# A nanobody interface with 7,8-dihydroneopterin aldolase

The target, 7,8-dihydroneopterin aldolase from Barnesiella: MRTSIHIGALRFYAHHGVLPQEQKVGNYFKVETTLYTDFSRALVTDELTDTLNYAEVCQIISDEMAIPSRLLEHVAGRIINSLRSHYPQITGGRLIVTKEKPPIPGDIRDVSVIVEW

The starting nanobody, numbered sequentially along its chain: QLQLVESGGGLVQAGGSMRLSCAASGTIIGYRMGWHRQAPGKQRELVARIGFYRTYYDDSVKGRFTISRDNTKNTVYLQMNSLKVEDTAVYYCAANSAYRVFPPDPFIYWGQGTQVTVSS

Predicted complex (target, then binder):
């Protein structure tokens, strides 16, 4: 049996970007993640201590999103490092960081960076 | 609706210390908590902010002020050391949703404020 927790897209107003206007004005971003962790015991025990507290995961993601980075890759790296540091039981995952309506000429809805580990 | 009540303000001599408290009417888990201040004739400005574990401080208070939270008491603190006359202001506690920007967010809940006066 393999188990994971999927957190659907969390939306943030944040100031990530290389352009000065992006850093000053800000933009909307989304973070979506799947975290592999063994919670097979919680399937039986119904105990919060036997699983990953996804409410805390969301709060950690929010903490990192509130600190500006120039690159989406960098904020993605900070989120992954923070989650793995707080929860050694995370054995792998997939993280998607999306910038909505990037300041790029054309009709581009969003841009995402994706990290799997 | 989250209600916030500040306490601990008053008169203090320059160089002194003071601790502000902000008691919330419900859980502060899931909120980014902060202290803002407004001096006479000035705009309200962010002083300090605390999320789950990350803190932020305005440059004018770094090294002198410390924000902390006690989620079990639903209380946020601002320890202010080495106070200066320019720290004189009304200090407001604020609560902002840490990850709920959609739908129309943030919900910002404000306290009524507590006066801090630093005399020479």
């Amino acid at each position: 049996m393999r188990t994971s927790i999927h957190i659907g897209a969390l939306r943030f107003y944040a100031h990530h970007g290389v352009l000065p206007q992006e850093q000053k004005v800000g933009n909307y971003f989304k973070v979506e993640t799947t975290l592999y962790t063994d919670f097979s015991r919680a399937l039986v025990t119904d105990e919060l201590t036997d699983t990953l507290n996804y409410a805390e995961v969301c709060q950690i993601i929010s903490d990192e999103m509130a600190i500006p980075s120039r690159l989406l890759e960098h904020v993605a790296g900070r989120i992954i490092n923070s989650l793995r540091s707080h929860y050694p039981q995370i054995t792998g995952g997939r993280l998607i960081v999306t910038k909505e309506k990037p300041p790029i000429p054309g009709d581009i809805r969003d841009v995402s960076v994706i990290v799997e580990w | 609706q989250l209600q916030l009540v500040e306490s601990g303000g008053g008169l203090v001599q320059a160089g002194g210390s003071m601790r502000l408290s902000c008691a919330a009417s419900g859980t502060i888990i899931g909120y980014r908590m902060g202290w803002h201040r407004q001096a006479p004739g000035k705009q309200r400005e962010l002083v300090a902010r605390i999320g789950f574990y990350r803190t932020y401080y305005d440059d004018s208070v770094k090294g002198r002020f410390t924000i902390s939270r006690d989620n079990t008491k639903n209380t946020v603190y601002l320890q202010m050391n080495s106070l200066k006359v320019e720290d004189t202001a009304v200090y407001y506690c604020a609560a902002n949703s840490a990850y709920r920007v959609f739908p129309p967010d943030p919900f910002i809940y404000w306290g009524q404020g507590t006066q801090v006066t630093v005399s020479s």

Every structure and every effect on binding described here comes from computation rather than experiment.

## The CDR loops and the helix around target Asp63

The first mutant carries G30K+Y53I+R54K. In the binder, Gly30 of CDR1 grazes target Gln59. Tyr53 of CDR2 rests against target Asp63 and His86 and hydrogen-bonds to Glu64 and Ser82, while its neighbor Arg54 forms a salt bridge with Glu64. Compared with the parent sequence, meaning the best design so far, the mutant shows a predicted loss of affinity. No reliable bound structure emerges. Losing the tyrosine's hydrogen bonds may contribute, but the three edits cannot be separated.

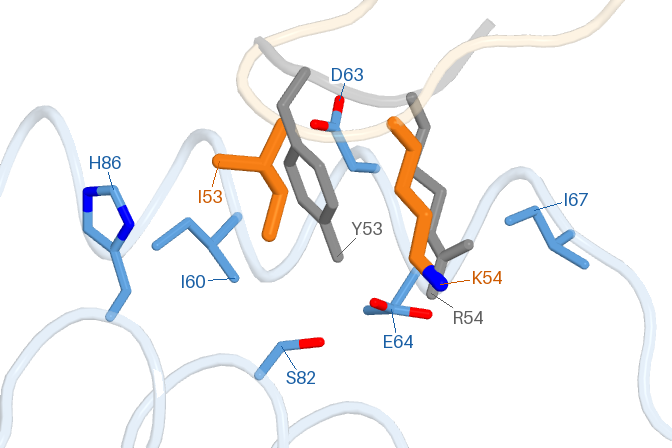
Y53I and R54K near target Asp63, Glu64 and His86, with old side chains gray, new ones orange and target residues blue. Dashes in these pictures mark polar contacts in a single prediction; a bond that most other predictions lack is treated as absent in the text.

Y99L replaces a CDR3 tyrosine that lies against target Phe12 and Cys58. The computed association is on par with that of the parent sequence, which is retained. Leucine reaches the same residues, suggesting that this nonpolar patch does not require an aromatic partner.

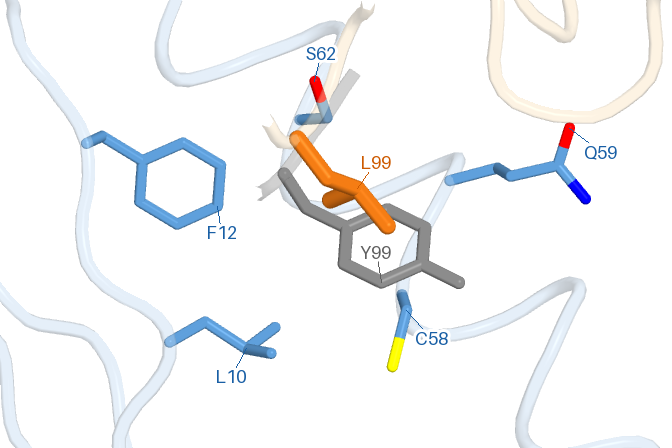
Y99L beside target Phe12 and Cys58.

R32E reverses the charge of a CDR1 residue that hydrogen-bonds to target Ser62. The edit is predicted to impair binding, and the mutant's placement is uncertain. Glutamate cannot donate a hydrogen bond as arginine does, and it may be repelled by a target helix bearing Asp63 and Glu64.

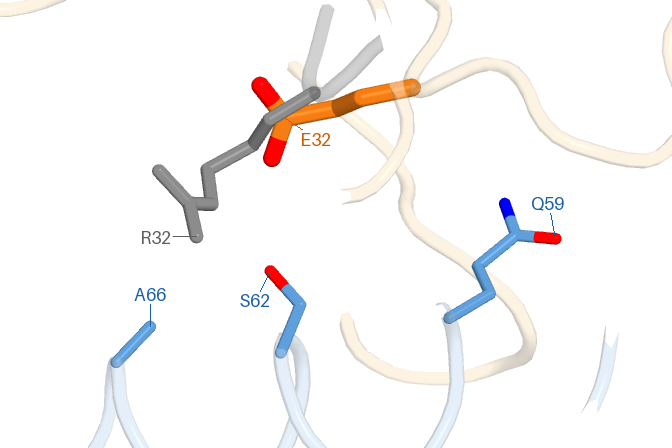
R32E with target Gln59, Ser62 and Ala66.

F102W enlarges a CDR3 residue that has no persistent contact with the target. The mutant shows essentially no change in predicted affinity and is set aside. Tryptophan does reach target Arg11, but binder Tyr99 loses contact with target Phe12, so the changes may offset each other.

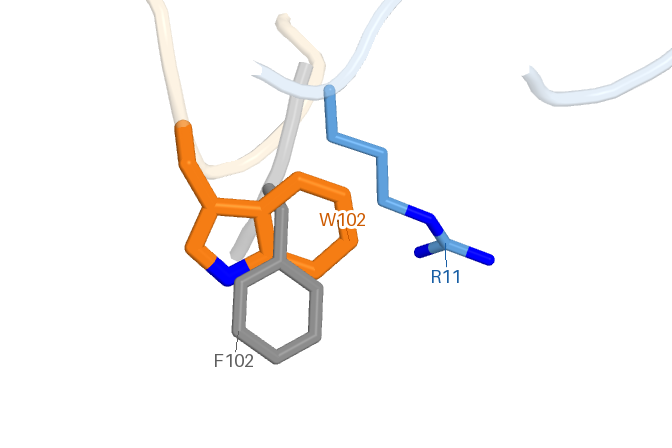
F102W beside target Arg11.

R54W removes the binder arginine that pairs with target Glu64 and lies along Asp63 and Ile67. The modelled association is strongly disfavored relative to the parent sequence. No dependable pose is available to inspect, but a bulky, neutral indole cannot preserve the salt bridge, which is a likely cost.

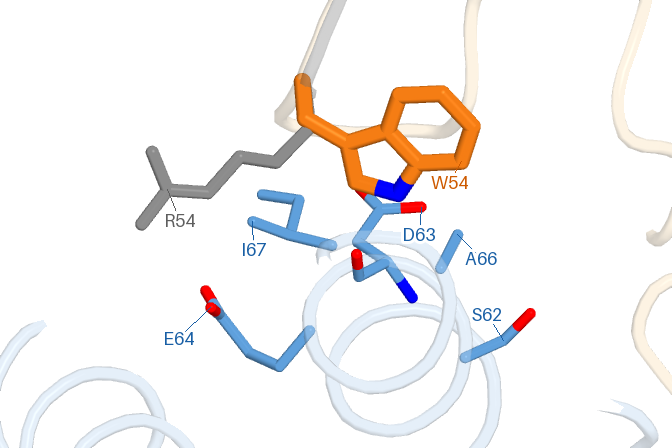
R54W, laid onto the parent's pose, near target Asp63, Glu64 and Ile67.

F52H alters a CDR2 residue that nestles against target Glu56, Gln59 and Ile60 and makes a backbone hydrogen bond with Asp63. In this binder, the edit impairs predicted binding and leaves the bound geometry unresolved. The more polar imidazole may be a poor match for Ile60 and the aliphatic portions of the neighboring target side chains.

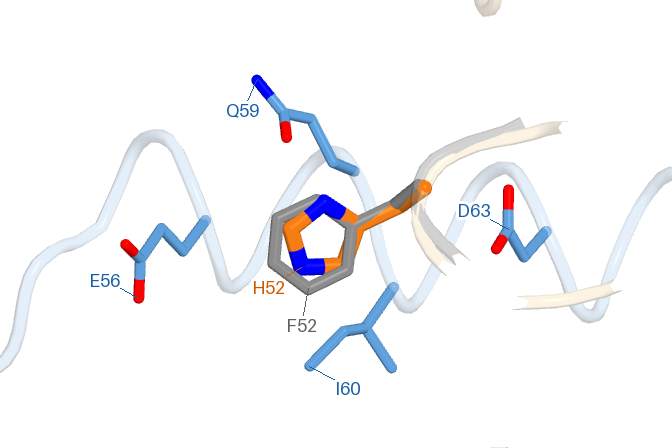
F52H among target Glu56, Gln59, Ile60 and Asp63.

F52L puts a branched aliphatic side chain at the same site. Compared with the parent sequence, the mutant shows a large gain in predicted affinity, and the edit is carried forward. Leucine keeps the phenylalanine's contacts while the surroundings adjust. Binder Tyr31 gains a backbone hydrogen bond with target Gln59, and binder Arg32 adds a bond to the backbone of target Ser62 and a salt bridge with Asp63. Binder Tyr53, meanwhile, lets go of target Asp63 and Glu64. The benefit may come from a shape that lets CDR1 settle closer to the helix.

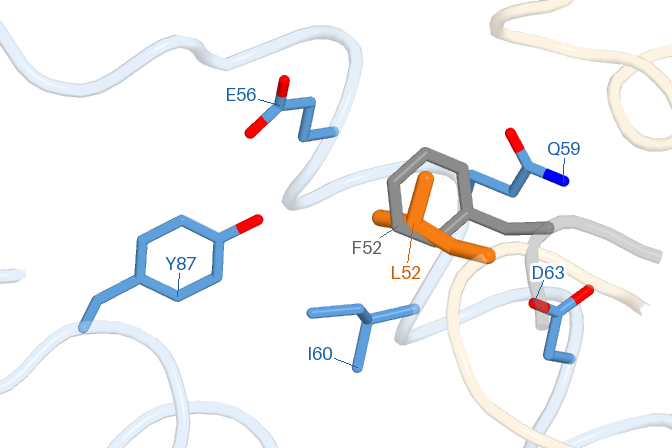
F52L with target Glu56, Gln59, Ile60 and Asp63.

Y53K+R54L+F102L spans two binder loops. In the new parent sequence, Tyr53 touches target Ile60 and His86, Arg54 still pairs with target Glu64, and Phe102 meets target Tyr28. The mutant's computed association is strongly disfavored, and no clear pose emerges. Removing both the CDR2 ring and the salt bridge is a plausible cause, though the share of each edit is unknown.

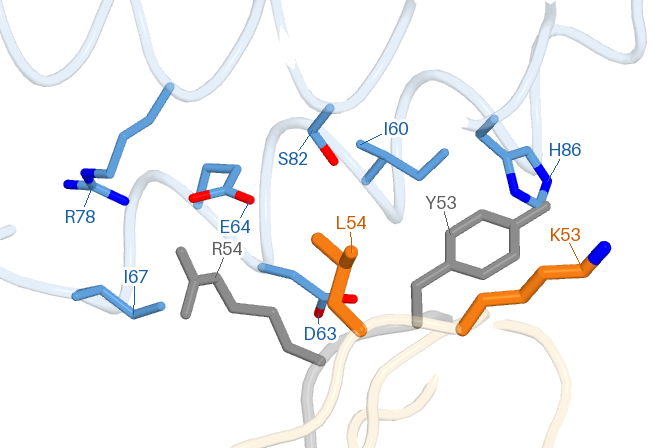
Y53K and R54L near target Ile60, Glu64, Arg78 and His86.

Y53L changes only the binder tyrosine lying against target Ile60 and His86. The edit is predicted to impair binding severely. The mutant cannot be placed reliably, but hydrophobicity alone seems insufficient here: the site may need the reach, flat face or hydroxyl of tyrosine.

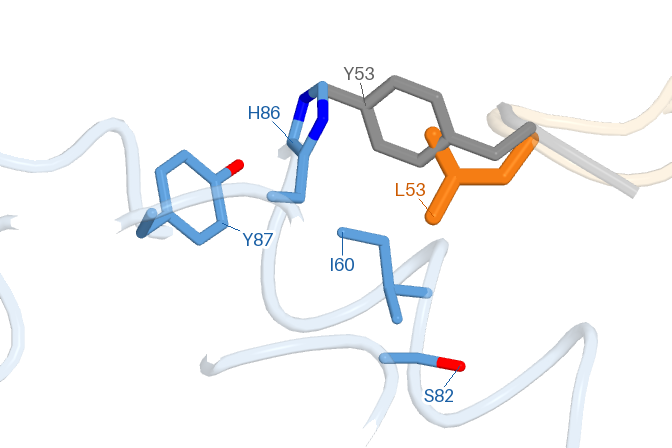
Y53L with target Ile60, Ser82, His86 and Tyr87.

## The surface around target Cys58 and Gln59

Y99W replaces a binder tyrosine that now contacts target Cys58 and Gln59 and hydrogen-bonds to the backbone of Ala55. Predicted affinity is about unchanged, and the parent sequence stays. Tryptophan lies against Ala55 and Cys58 without the hydrogen bond, apparently an even exchange.

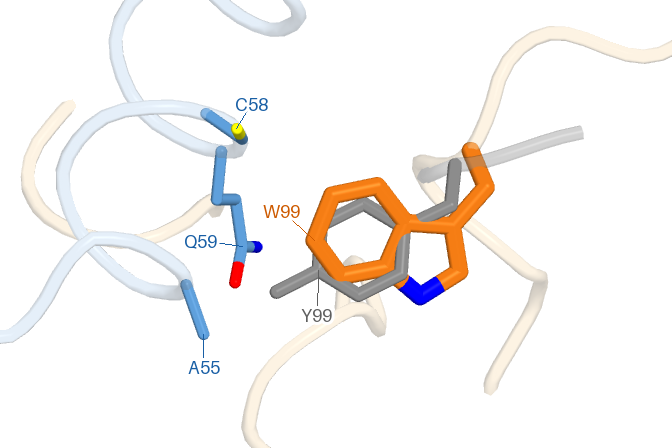
Y99W beside target Ala55, Cys58 and Gln59.

Y99L replaces that same tyrosine, this time with Leu52 present in the binder. The modelled association is favored over that of the parent sequence, and the edit is kept. Leucine gives up the bond to target Ala55 but retains Cys58 and Gln59, while binder Phe102 gains contact with target Arg11. A compact side chain may let CDR3 sit better in this arrangement. Since the same edit is neutral alongside Phe52, its value depends on the rest of the interface.

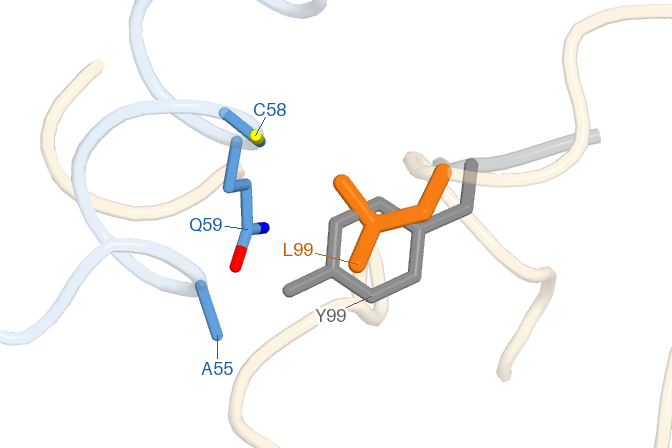
Y99L beside target Ala55, Cys58 and Gln59.

G30Q adds a side chain to the CDR1 glycine, which now makes a backbone hydrogen bond with target Gln59. The edit greatly impairs predicted binding. Glutamine only brushes Gln59, and binder Tyr31 and Leu99 also lose their hold on that residue. Glycine's small size or backbone freedom probably permits the loop's close approach.

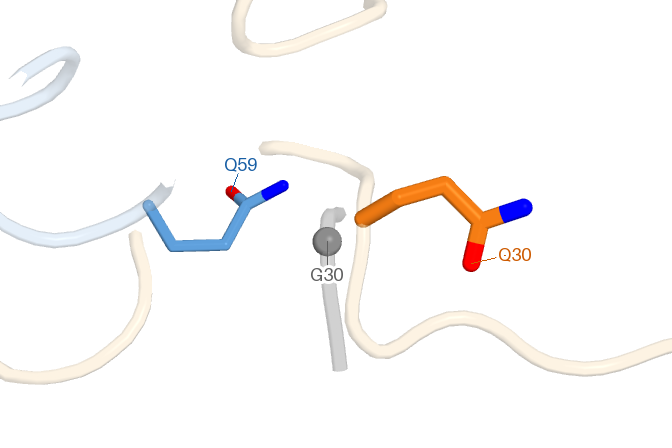
G30Q next to target Gln59.

## The site at target Ile60 and the CDR3 flank

L52Y+F102T+P106Y changes one residue in CDR2 and two in CDR3. Binder Leu52 contacts target Glu56, Gln59 and Ile60, Phe102 covers target Arg11, Phe12 and Tyr28, and Pro106 has no lasting partner. The mutant shows a gain in computed affinity and becomes the parent sequence.

The binder shifts on the target. Tyr52 keeps the leucine's contacts, Thr102 merely skims target Tyr13, and Tyr106 finds no regular contact. Binder Tyr53 regains target Asp63 and Glu64, whereas the CDR1 bonds gained with F52L disappear. The new pose may suit CDR2 better, but no single edit can take the credit.

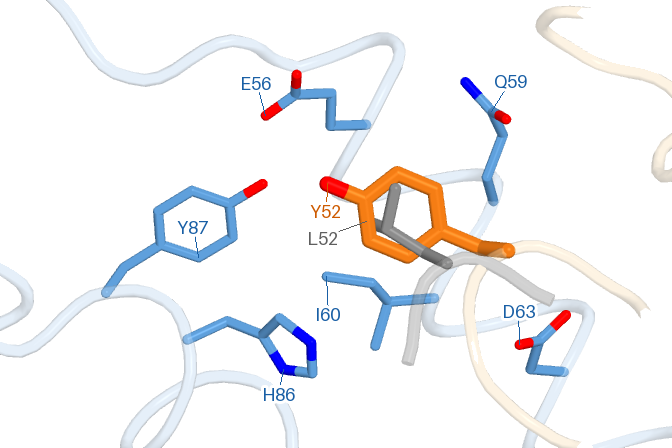
L52Y among target Glu56, Gln59, Ile60 and Asp63.

Y52N shortens the binder side chain that spans target Glu56, Gln59 and Ile60. Association is predicted to be disfavored relative to the parent sequence. Asparagine keeps Gln59 and the backbone bond with Asp63 but loses Glu56 and Ile60, and binder Gly30 loses its bond to Gln59. Although binder Tyr53 picks up Ile60, a small polar residue at position 52 probably leaves too much of the helix uncovered.

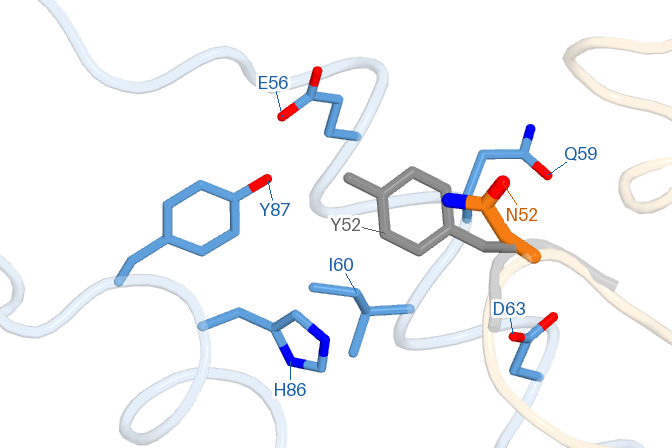
Y52N with target Glu56, Gln59, Ile60 and Asp63.

P104M replaces a CDR3 proline that rests on target Ala66. When introduced into this binder, it impairs modelled binding. Methionine keeps Ala66 and extends to target Phe12 and Met65, but binder Val101 loses Phe12. The longer side chain may displace a useful contact while also giving up proline's restraint on the loop.

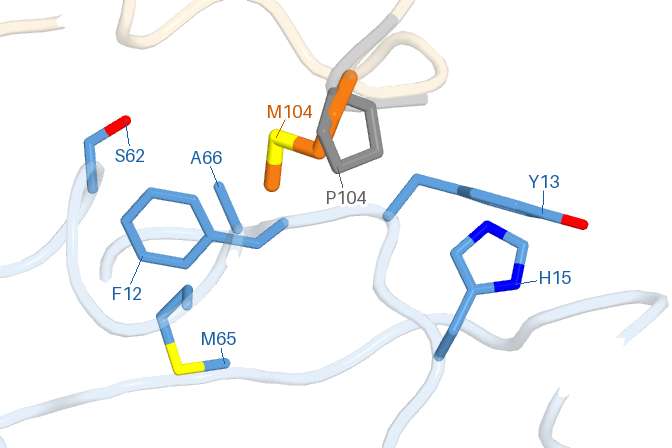
P104M near target Phe12, Met65 and Ala66.

## Contacts surrounding target Ser62 and Asp63

R32L+Y52N+P103L involves all three binder loops: Arg32 hydrogen-bonds to target Ser62, Tyr52 covers the Ile60 site, and Pro103 leans on target Tyr13. Compared with the parent sequence, the mutant shows a large loss of predicted affinity and has no well-defined pose. Y52N is already unfavorable alone, and the deeper loss suggests an added cost from one or both of the other edits.

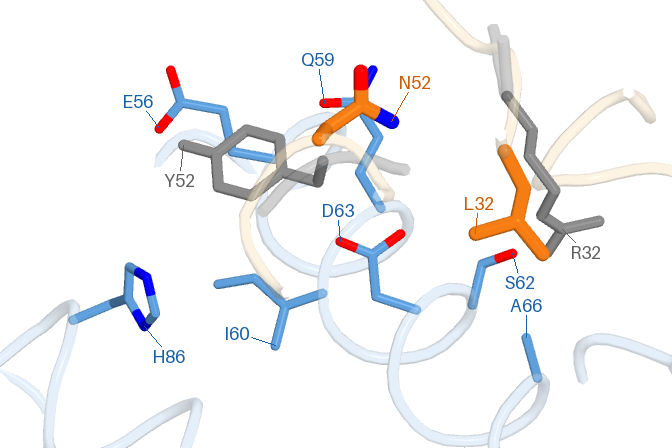
R32L and Y52N near target Gln59, Ile60, Ser62 and Asp63.

Y53R+L99E+V101W replaces the binder tyrosine bonded to target Glu64 and Ser82, the leucine on target Phe12 and Cys58, and the valine against target Arg11, Phe12 and Tyr28. The computed association is strongly disfavored. In a shifted pose, binder Arg53 bonds to target Gln59, Glu99 has no stable partner, and Trp101 makes only glancing contact. New contacts elsewhere apparently fail to make up for the lost nonpolar packing and the lost bonds from binder Gly30 and Arg32.

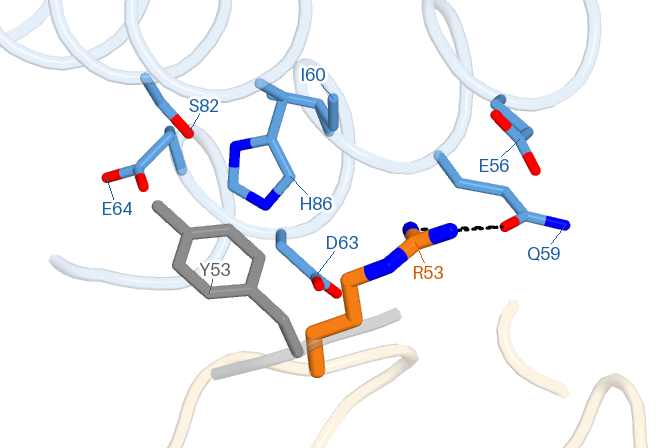
Y53R with target Gln59, Asp63, Glu64 and Ser82.

Y52S+A98S+T102I alters binder Tyr52 at the Ile60 site, Ala98 with its backbone bond to target Ser62, and Thr102 at the edge of target Tyr13. Together the edits are predicted to impair binding sharply. Both serines hydrogen-bond to target Gln59, while binder Gly30 loses its own bond there and Ile102 remains peripheral. As with Y52N, lost coverage of target Glu56 and Ile60 may matter, although this mutant does not isolate it.

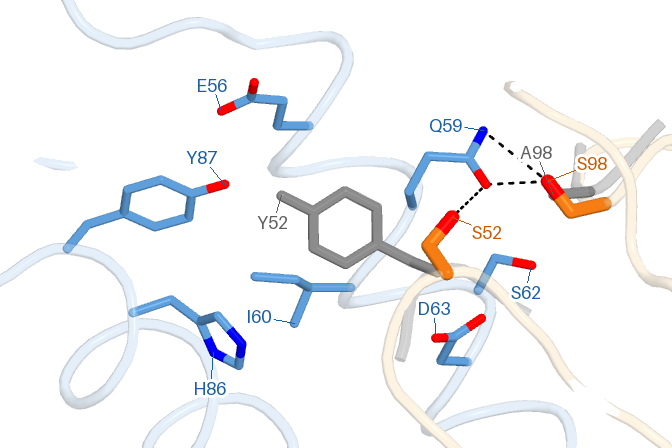
Y52S and A98S near target Gln59, Ile60 and Ser62.

G51D replaces a CDR2 glycine that lies just within reach of target Asp63. The mutant shows a large loss of computed affinity relative to the parent sequence. The new carboxylate sits close to that of Asp63, so charge repulsion is the likely cause, perhaps compounded by crowding.

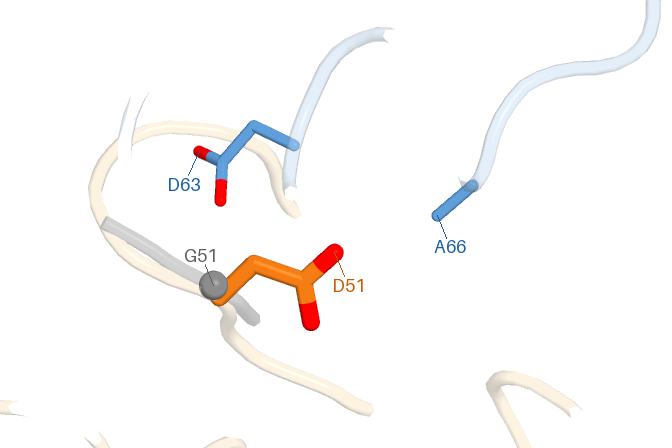
G51D beside target Asp63 and Ala66.

## The interface as a whole

The best design of the series differs from the start by F52Y+Y99L+F102T+P106Y. It is predicted to bind far better than the starting nanobody, and its interface is modelled with confidence.

Its sequence is: QLQLVESGGGLVQAGGSMRLSCAASGTIIGYRMGWHRQAPGKQRELVARIGYYRTYYDDSVKGRFTISRDNTKNTVYLQMNSLKVEDTAVYYCAANSALRVTPPDYFIYWGQGTQVTVSS

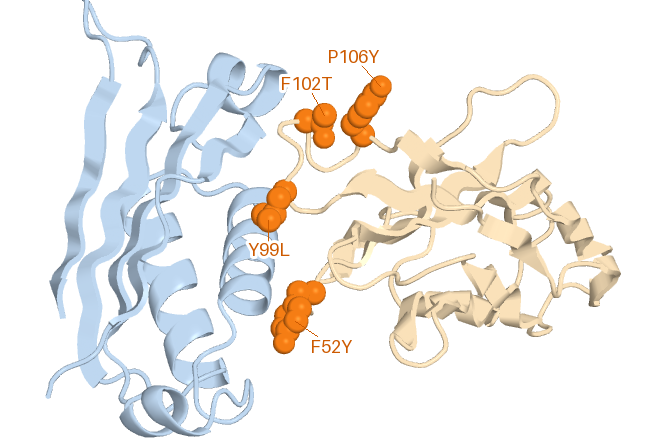
The final complex, with the target pale blue, the binder pale orange and the side chains that differ from the start as orange spheres.

The predictions favor a binder whose CDR2 lies along the target's acidic helix, with positions 52 to 54 making backbone hydrogen bonds with Asp63. Binder position 52 does best with substantial nonpolar surface against target Glu56, Gln59 and Ile60: leucine, or tyrosine in the company of Thr102 and Tyr106. Position 53 favors tyrosine, which reaches target His86, Ser82 and Glu64, and position 54 favors arginine for its salt bridge with Glu64.

In CDR1, the models favor glycine at 30 beside target Gln59 and arginine at 32 as a hydrogen-bond partner for target Ser62. In CDR3, Ala98 supplies a backbone bond with Ser62, and compact nonpolar side chains provide the packing: Leu99 on target Phe12 and Cys58, Val101 on target Arg11, Phe12 and Tyr28, and Pro103 and Pro104 on target Tyr13 and Ala66, respectively.

The predictions argue against acidic residues at binder positions 32 and 51, smaller polar residues at 52, and replacing Gly30 or Pro104 with a long side chain. Tryptophan at 99 or 102 brings no computed advantage, and a new contact is best judged together with those lost around it.